Designing an antibody against a bacterial YcfA family protein

The target is a bacterial YcfA family protein: MPNRHPLTLKDFIKKLKKFGVVSMARSRGKGSEIILLKPDSEGSTKGAQYPIKNHGKKTTIHVPVIKAALRRFDINEDEFWN

The starting antibody Fv, numbered sequentially along each chain: VH: QVQLVQSGSELKKPGASVKVSCKASEYNKTSVSINWVKQAPGQGFEWMGWIDVGNGKPTYAQGFTGRFVFSLDTSVSTAYLQISSLKAEDTATYYCANRTVDDVSYWGQGTTVTVSS VL: DVVMTQTPPSLPVNPGEPASISCRSSQSLVFVDGETYLHWYLQKPGQSPQLLIYKVSNRLSGVPDRFSGSGSGTDFTLKISWVEAEDVGVYFCSQDTDTPETFGGGTKLEIK

In silico complex, binder last:
């Protein structure tokens, strides 16, 4: 298996943007929840969602969570890690 | 493109209640949250909190956890701010602001609530 | 709470002259997603606040290109390349990188 590794929250969100996923925070601050959303149409709040806990700058997204999110958004793992 | 229209200004006595409405044409499709903002006479803006459009759950800023209630009626695309047991310090203009998925916020025209005996 | 310090509080200008408004935050406005949630509004006399610039430099559709935003971290600037009579009002910055959302004290732009 190629190098599949934990990502920072920032890098995970940045990579997901290439696949049409946006981040949607209800509020911002330590302990808040970020909703990852793949909208059904541009600007819509409707579509597949995956919640991520914001533990601050040090938040690490581990590989099992990355895989689960990719599955939720129907994103090919090999394309994501490319 | 999103227009928010608030209810008219109100003159109230101490101890009364007021309910401010905030109506938009498109809350359910693009709206993430409705935020409420207070501006007392001669003062800056103070964020009061917000209500989640998707699940209707409010979050209140510190200082607004008592007499203030946010609610949402998606069937008529209207958000509400209710203030009970009105005090003189509640005299202010209250704004609603709709935040979208694209991080854009649209504000209502404001509703002035005046509390005097 | 994030303190937003806005200068100047009053800005008289002649029509056709440039204008510049500064906003400084007490802490970085860069959120964990790499975005900076600093916004600029104009409240014209008797009107709702209207968004001009969101996330530092993104001009909202319909806002004239003579308005521009710049900055990073804690220091931000709104510039008007040339001022027109319709630009009169109170400008304010806001942040929602952290809770509670907070606002600058405002800058009243007026024609000399």
């Amino acid at each position: 298996m190629p190098n599949r590794h934990p990502l920072t929250l920032k890098d995970f969100i940045k990579k997901l943007k290439k696949f049409g996923v946006v981040s949607m925070a209800r509020s911002r601050g330590k302990g808040s929840e970020i909703i990852l959303l793949k909208p059904d149409s541009e600007g819509s709040t409707k579509g597949a969602q995956y919640p991520i806990k914001n533990h601050g700058k040090k938040t690490t997204i581990h590989v099992p969570v990355i895989k689960a999110a990719l599955r939720r958004f129907d994103i090919n793992e090999d394309e994501f890690w490319n | 493109q999103v227009q928010l229209v608030q209810s008219g200004s109100e003159l109230k006595k101490p101890g009364a209640s007021v309910k401010v409405s905030c109506k938009a044409s498109e809350y359910n499709k693009t709206s993430v949250s409705i935020n409420w903002v207070k501006q007392a006479p001669g003062q800056g803006f103070e964020w009061m909190g917000w209500i989640d459009v998707g699940n209707g759950k409010p979050t209140y800023a510190q200082g607004f956890t008592g007499r203030f209630v946010f609610s949402l009626d998606t069937s008529v695309s209207t958000a509400y701010l209710q203030i009970s047991s009105l005090k003189a310090e509640d005299t202010a203009t209250y704004y609603c602001a709709n935040r979208t998925v694209d991080d854009v916020s649209y504000w209502g025209q404001g509703t002035t609530v005046t509390v005097s005996s | 709470d994030v303190v937003m310090t806005q200068t100047p509080p009053s800005l008289p200008v002649n029509p056709g002259e440039p204008a510049s408004i500064s906003c400084r935050s007490s802490q970085s406005l860069v959120f964990v997603d790499g975005e900076t949630y600093l916004h600029w509004y104009l409240q014209k006399p008797g009107q709702s606040p209207q968004l001009l610039i969101y996330k530092v430099s993104n001009r909202l559709s319909g806002v004239p290109d003579r308005f521009s935003g710049s900055g990073s971290g804690t220091d931000f600037t709104l510039k008007i390349s040339w001022v027109e009579a319709e630009d009169v009002g109170v400008y304010f910055c806001s942040q929602d990188t952290d809770t509670p959302e907070t606002f600058g004290g405002g800058t009243k732009l007026e024609i000399k």

All structures and binding outcomes here are computed, and none has been checked by experiment.

1. Q: Heavy-chain Val32 rests on target Met24, while heavy-chain Arg99 and light-chain Tyr37 flank target Arg28. Do valine 32 to glutamate, arginine 99 to threonine and tyrosine 37 to isoleucine make a tighter or looser binder than the start? A: Far looser, by prediction, with no reliable pose. A charge against greasy methionine could be costly, though any of the three may be responsible.

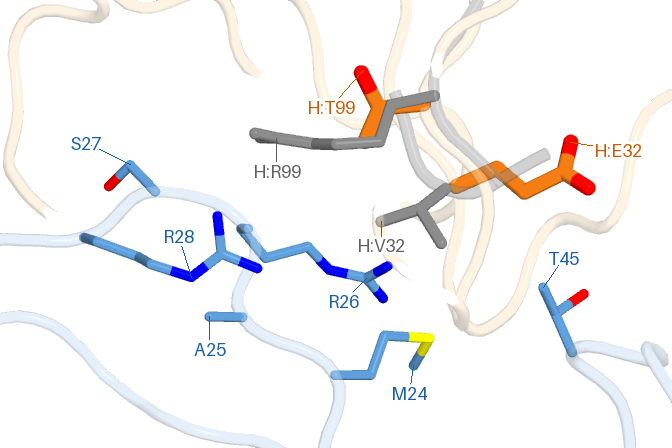
Heavy-chain valine 32 to glutamate and arginine 99 to threonine, overlaid on the earlier pose near target Met24 and Arg28 (old side chains gray, new orange, target blue). Here and below, any dashes link polar atoms that lie close in one sampled model; some don't hold up in repeat predictions, and the text doesn't count them.

2. Q: Light-chain Tyr37 lies against target Arg28, which light-chain Asp98 and Thr99 only graze. With tyrosine 37 to tryptophan, aspartate 98 to threonine and threonine 99 to valine, is binding up, down or flat? A: Sharply down in the model, which finds no convincing pose. Losing an acid near the arginine may contribute.

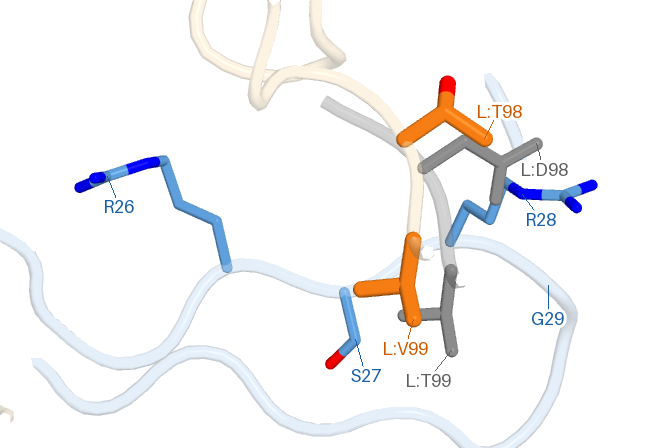
Light-chain aspartate 98 to threonine and threonine 99 to valine beside target Arg28 and Gly29.

3. Q: Light-chain Asp33 skims target Lys10, Ile13 and Ser23. Does aspartate 33 to asparagine strengthen the hold? A: No, predicted binding stays roughly level, and the substitution is dropped. Asn33 meets Ile13 and hydrogen-bonds to Ser23, perhaps offsetting the lost charge near Lys10.

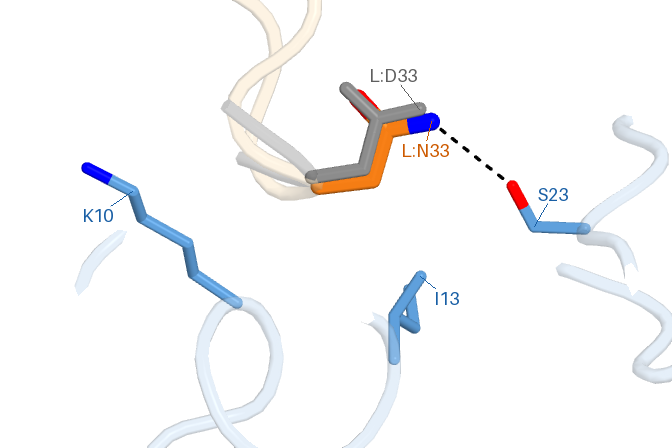
Light-chain aspartate 33 to asparagine among target Lys10, Ile13 and Ser23.

4. Q: Heavy-chain Arg99, in CDR-H3, puts its positive charge close to target Arg28. If we make arginine 99 to isoleucine, do we lose affinity? A: Yes, predicted affinity falls steeply, and no pose is trustworthy. Removing a repulsion sounds helpful, so the contacts do not explain this. Arg99 may support the loop's shape.

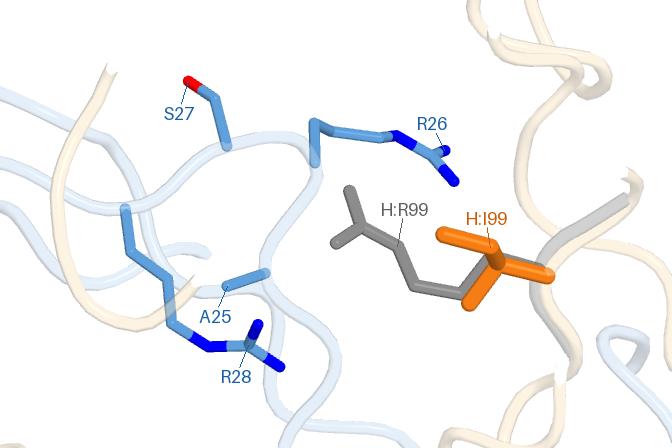
Heavy-chain arginine 99 to isoleucine, overlaid on the earlier pose near target Arg26 and Arg28.

5. Q: Heavy-chain Asp52 salt-bridges target Arg26, heavy-chain Asp102 has no lasting contact, and light-chain Phe31 presses on target Arg28 and Ile34. Are aspartate 52 to leucine, aspartate 102 to asparagine and phenylalanine 31 to valine together affinity-enhancing, reducing or neutral? A: Strongly reducing, by prediction, with the pose left uncertain. Giving up both a salt bridge and an aromatic ring is a plausible cause.

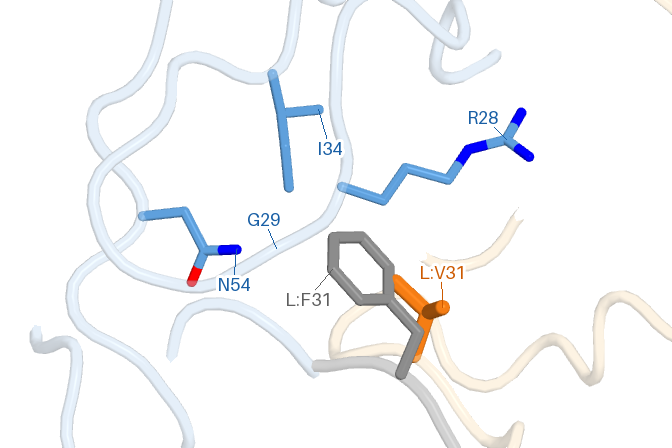
Light-chain phenylalanine 31 to valine near target Arg28 and Ile34.

6. Q: Target Arg28 rests against light-chain Tyr37, salt-bridges light-chain Asp96 and brushes light-chain Thr99. What is the impact of tyrosine 37 to arginine, aspartate 96 to asparagine and threonine 99 to valine? A: Predicted strength is essentially unaffected, so the starting design stays. Arg37 only skims target Ser23, and Asn96 keeps a backbone hydrogen bond to Arg28 but loses the salt bridge. Val99 now packs against Arg28, possibly compensating.

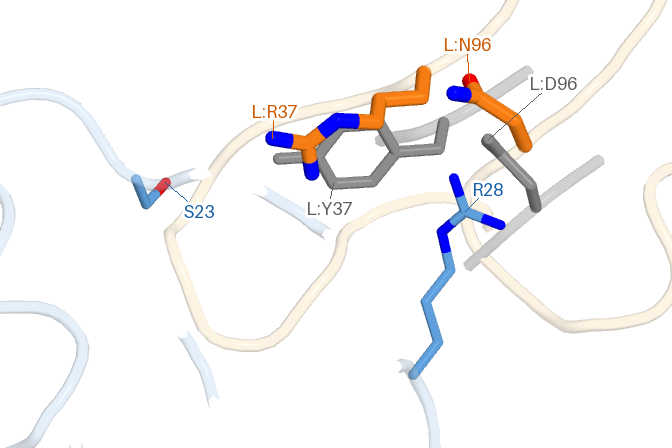
Light-chain tyrosine 37 to arginine and aspartate 96 to asparagine near target Ser23 and Arg28.

7. Q: Light-chain Phe31, in CDR-L1, lies against target Arg28 and Ile34. Does phenylalanine 31 to tyrosine give a tighter or looser binder? A: Tighter, the model says, and this becomes the best design so far. The ring keeps its packing and adds hydrogen bonds to target Ser32 and Asn54, the likely source of the gain.

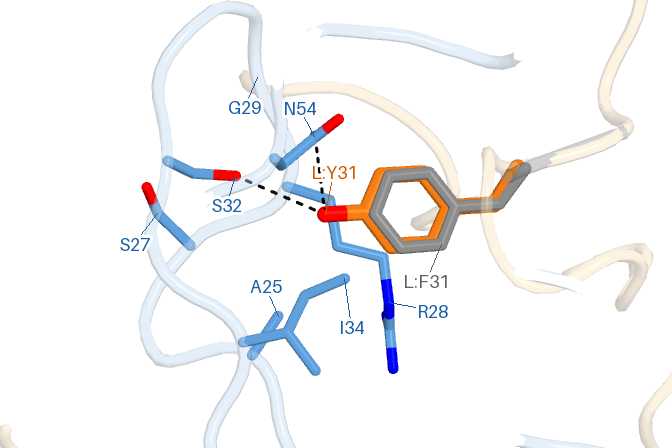
Light-chain phenylalanine 31 to tyrosine among target Arg28, Ser32, Ile34 and Asn54.

8. Q: Heavy-chain Arg99 neighbours target Arg28. Light-chain Val32 nestles among target Leu9, Asn54, Gly56 and Lys57, and light-chain Asp33 touches target Ile13. With arginine 99, valine 32 and aspartate 33 each changed to leucine, is binding up, down or flat? A: Far down, by prediction, without a dependable pose. Losing Arg99 may suffice, as in trial 4, so the other leucines are hard to judge.

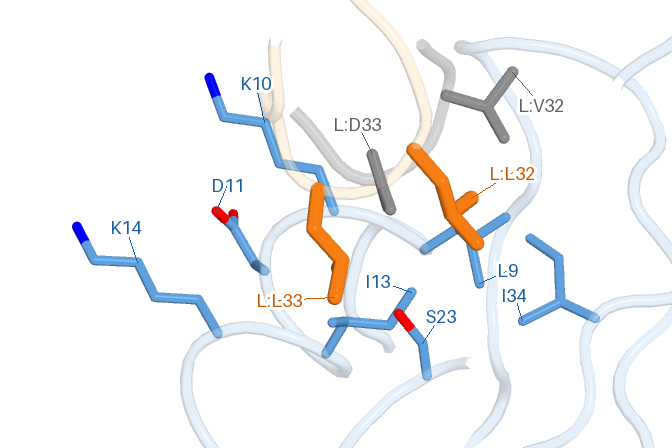
Light-chain valine 32 to leucine and aspartate 33 to leucine, overlaid on the earlier pose near target Leu9 and Ile13.

9. Q: Light-chain Tyr37 leans on target Arg28. Does tyrosine 37 to tryptophan alone strengthen the hold? A: No, predicted binding gets weaker, and tyrosine stays. Trp37 still meets Arg28, but heavy-chain Asp103 loses its salt bridge to that arginine. In this setting, the larger ring may disturb the pairing.

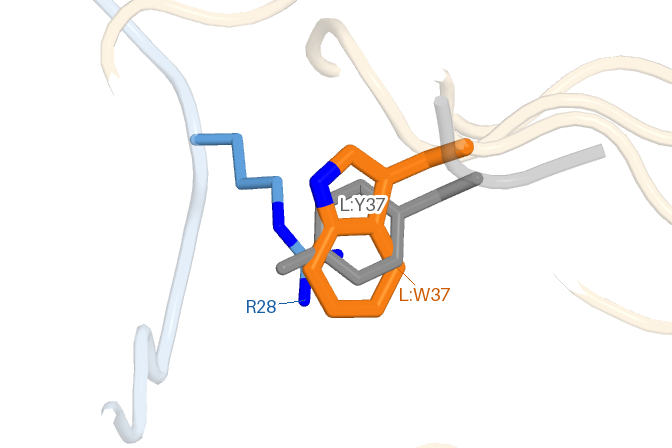
Light-chain tyrosine 37 to tryptophan beside target Arg28.

10. Q: Heavy-chain Trp50 touches target Arg26, heavy-chain Val101 touches target Val22 and Thr45, and light-chain Asp96 salt-bridges target Arg28. Do we lose affinity with tryptophan 50 to phenylalanine, valine 101 to isoleucine and aspartate 96 to serine? A: No, we are predicted to gain it, and all three carry forward. Phe50 contacts Arg26 and target Ser27, Ile101 additionally reaches target Met24, and Ser96 keeps only the backbone hydrogen bond to Arg28. Better packing probably outweighs the lost salt bridge, though no single substitution can take the credit.

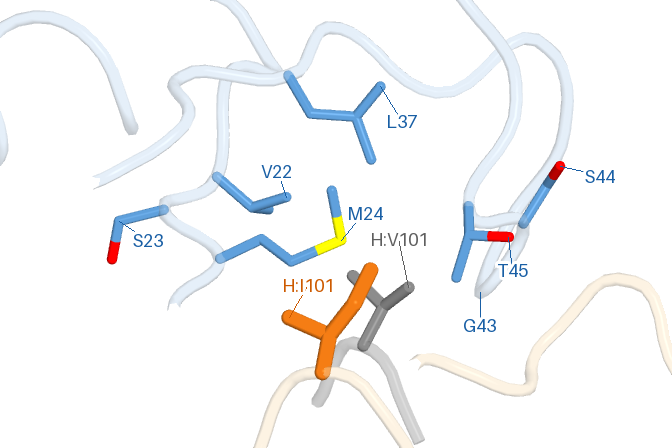
Heavy-chain valine 101 to isoleucine near target Val22, Met24 and Thr45.

11. Q: Heavy-chain Val32 now sits against target Met24 and Arg26. Is valine 32 to isoleucine affinity-enhancing, reducing or neutral? A: Neutral, by prediction, so valine remains. Isoleucine touches the same residues, and its extra carbon apparently adds little.

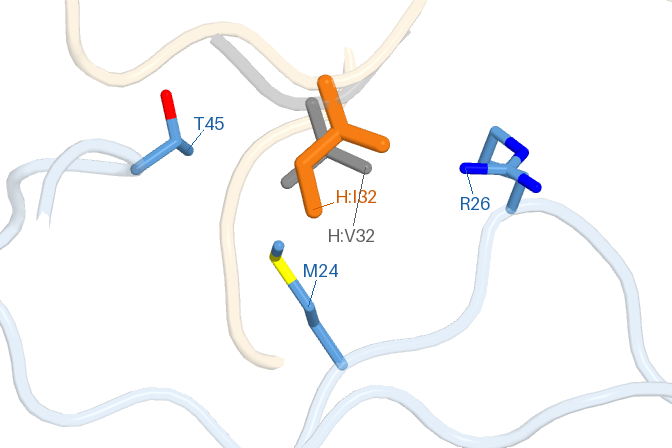
Heavy-chain valine 32 to isoleucine beside target Met24 and Arg26.

12. Q: Heavy-chain Tyr27 has no consistent target contact, light-chain Asp33 grazes target Lys10, Ile13 and Ser23, and light-chain Thr99 skims target Ser27 to Gly29. What is the impact of tyrosine 27 to tryptophan, aspartate 33 to leucine and threonine 99 to tyrosine? A: Predicted strength decreases greatly, and no credible pose emerges. Such light contacts explain little, though the bulkier side chains may not fit.

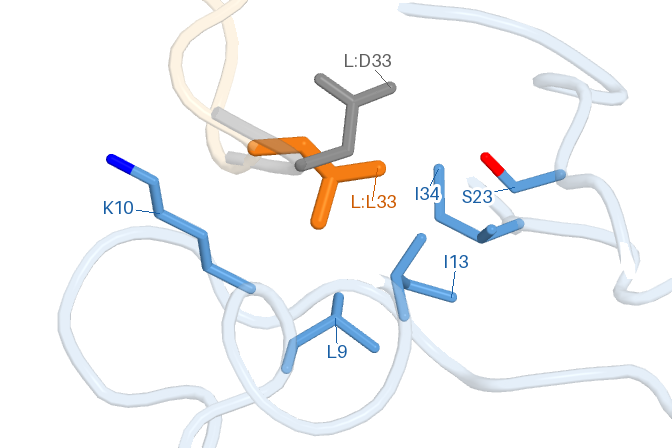
Light-chain aspartate 33 to leucine near target Lys10, Ile13 and Ser23.

13. Q: Heavy-chain Asp52 pairs with target Arg26, while light-chain Tyr37 packs against target Arg28 and light-chain Thr97 brushes it. Do aspartate 52 to arginine, tyrosine 37 to valine and threonine 97 to valine bind tighter or looser than the best design so far? A: Much looser in the model, and in a different pose. Arg52 lies on target Lys18, Phe19 and Gly20 and salt-bridges target Glu42. Val37 loses steady contact, and Val97 grazes target Gly43. Repulsion from Arg26 may help drive the move.

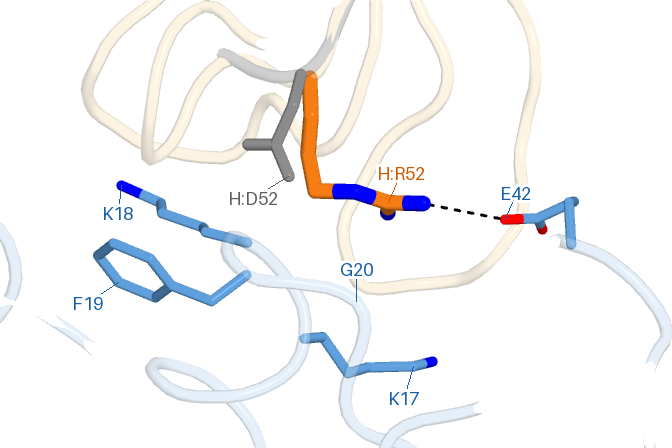
Heavy-chain aspartate 52 to arginine near target Lys18, Phe19 and Glu42, with the previous binder superimposed.

14. Q: Heavy-chain Asp102 makes no regular target contact. Light-chain Tyr31 and Tyr37 both rest on target Arg28, and Tyr31 also touches target Ile34 and hydrogen-bonds to target Asn54. With aspartate 102 to threonine, tyrosine 31 to phenylalanine and tyrosine 37 to tryptophan, is binding up, down or flat? A: Up, by prediction, and all three are kept. Thr102 stays clear of the target, and both rings keep their packing, though the Asn54 bond goes. Light-chain Thr99 gains hydrogen bonds to Arg28's backbone, and heavy-chain Lys29 gains contact with target Lys46. Each ring substitution runs against an earlier result (trials 7 and 9), so context seems to matter.

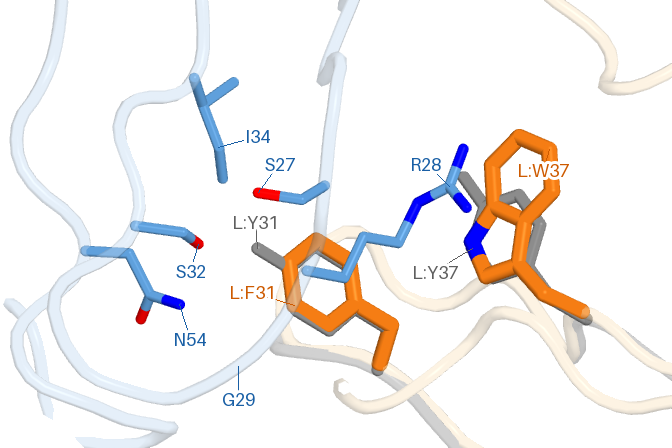
Light-chain tyrosine 31 to phenylalanine and tyrosine 37 to tryptophan around target Arg28, Ile34 and Asn54.

15. Q: Heavy-chain Lys29 salt-bridges target Asp40, packs on target Ser44 and Lys46, and makes backbone hydrogen bonds with target Thr45, which heavy-chain Ser31 grazes. Light-chain Phe31 covers target Arg28 and Ile34. Do lysine 29 to glycine, serine 31 to glycine and phenylalanine 31 to methionine strengthen the hold? A: No, predicted binding gets far weaker, with no reliable pose. The glycines may slacken CDR-H1, and a salt bridge and a ring are also removed.

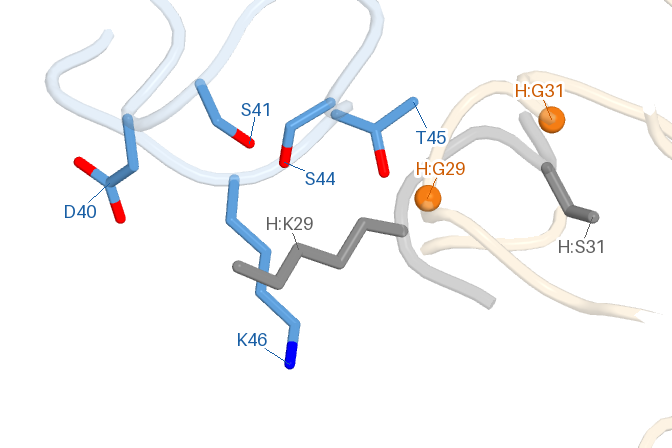
Heavy-chain lysine 29 to glycine and serine 31 to glycine near target Asp40 and Thr45.

16. Q: Heavy-chain Lys29 grips the target's Asp40 to Lys46 loop, light-chain Trp37 lies on target Arg28, and light-chain Thr99 bonds to Arg28's backbone. Do we lose affinity with lysine 29 to arginine, tryptophan 37 to tyrosine and threonine 99 to glutamate? A: Yes, predicted affinity falls, and none is kept. Tyr37 still meets Arg28, and Glu99 hydrogen-bonds to target Ser27, Arg28 and Gly29. Arg29 retains the bonds to target Thr45 but loses the Asp40 salt bridge and nearby packing, which may outweigh Glu99's new bonds.

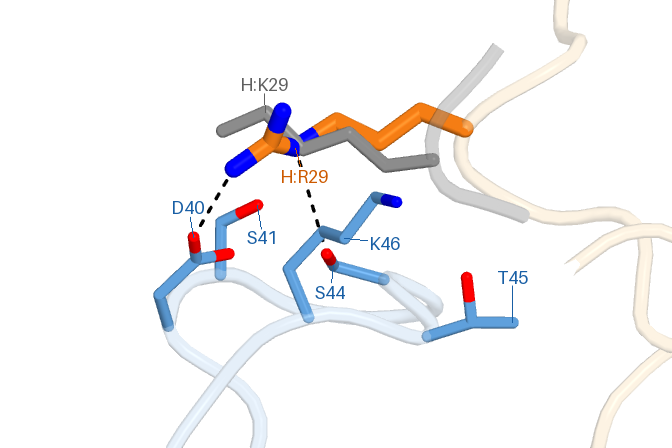
Heavy-chain lysine 29 to arginine beside target Asp40, Thr45 and Lys46.

17. Q: Heavy-chain Asp103 salt-bridges target Arg28, while light-chain Ser28 and Gly34 skim target Lys57 and Lys10 respectively. Are aspartate 103 to glutamate, serine 28 to proline and glycine 34 to valine affinity-enhancing, reducing or neutral? A: Heavily reducing, by prediction, and the pose is unresolved. Proline and valine could distort CDR-L1, or the longer acid could misplace the salt bridge.

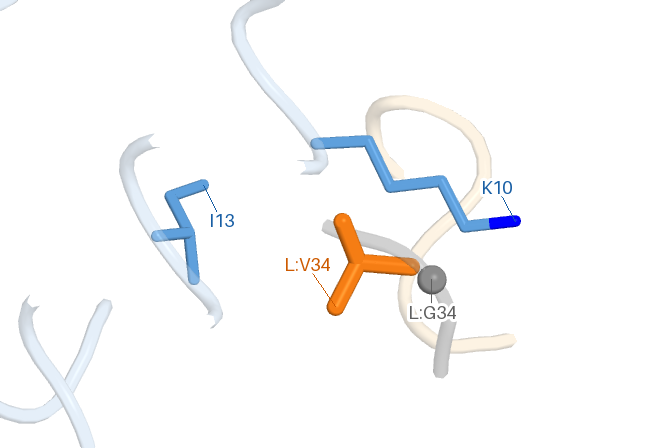
Light-chain glycine 34 to valine near target Lys10 and Ile13.

The best design overall comes from trial 14 and is predicted to bind far better than the start, with a confident interface. It carries heavy-chain Phe50, Ile101 and Thr102 and light-chain Trp37 and Ser96, with light-chain Phe31 restored.

Its sequence: VH: QVQLVQSGSELKKPGASVKVSCKASEYNKTSVSINWVKQAPGQGFEWMGFIDVGNGKPTYAQGFTGRFVFSLDTSVSTAYLQISSLKAEDTATYYCANRTITDVSYWGQGTTVTVSS VL: DVVMTQTPPSLPVNPGEPASISCRSSQSLVFVDGETWLHWYLQKPGQSPQLLIYKVSNRLSGVPDRFSGSGSGTDFTLKISWVEAEDVGVYFCSQSTDTPETFGGGTKLEIK

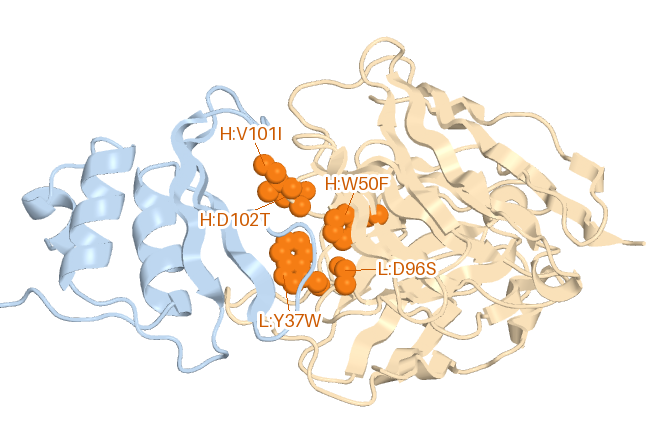
The final complex, with the target pale blue, the binder pale orange and side chains that differ from the start as orange spheres.

What does this target want? The predictions favor surrounding its Arg28 with aromatic rings at light-chain 31 and 37, an aspartate at heavy-chain 103, and hydrogen bonds from light-chain Ser96 and Thr99. Which rings work best appears to depend on their neighbours. Target Arg26 suits an acid at heavy-chain 52 and a ring at heavy-chain 50, while target Val22 and Met24 suit branched hydrophobic side chains at heavy-chain 101 and 32. At the edges, the favored design keeps heavy-chain Lys29 on target Asp40 and Thr45, light-chain Val32 against target Leu9, and light-chain Glu35 paired with target Lys17.

The clearest predicted warning is against replacing heavy-chain Arg99, despite its apparent charge clash. Removing heavy-chain Asp52 or Lys29, losing the ring at light-chain 31, and putting leucine at light-chain 33 also look risky, though these were only tried alongside other substitutions.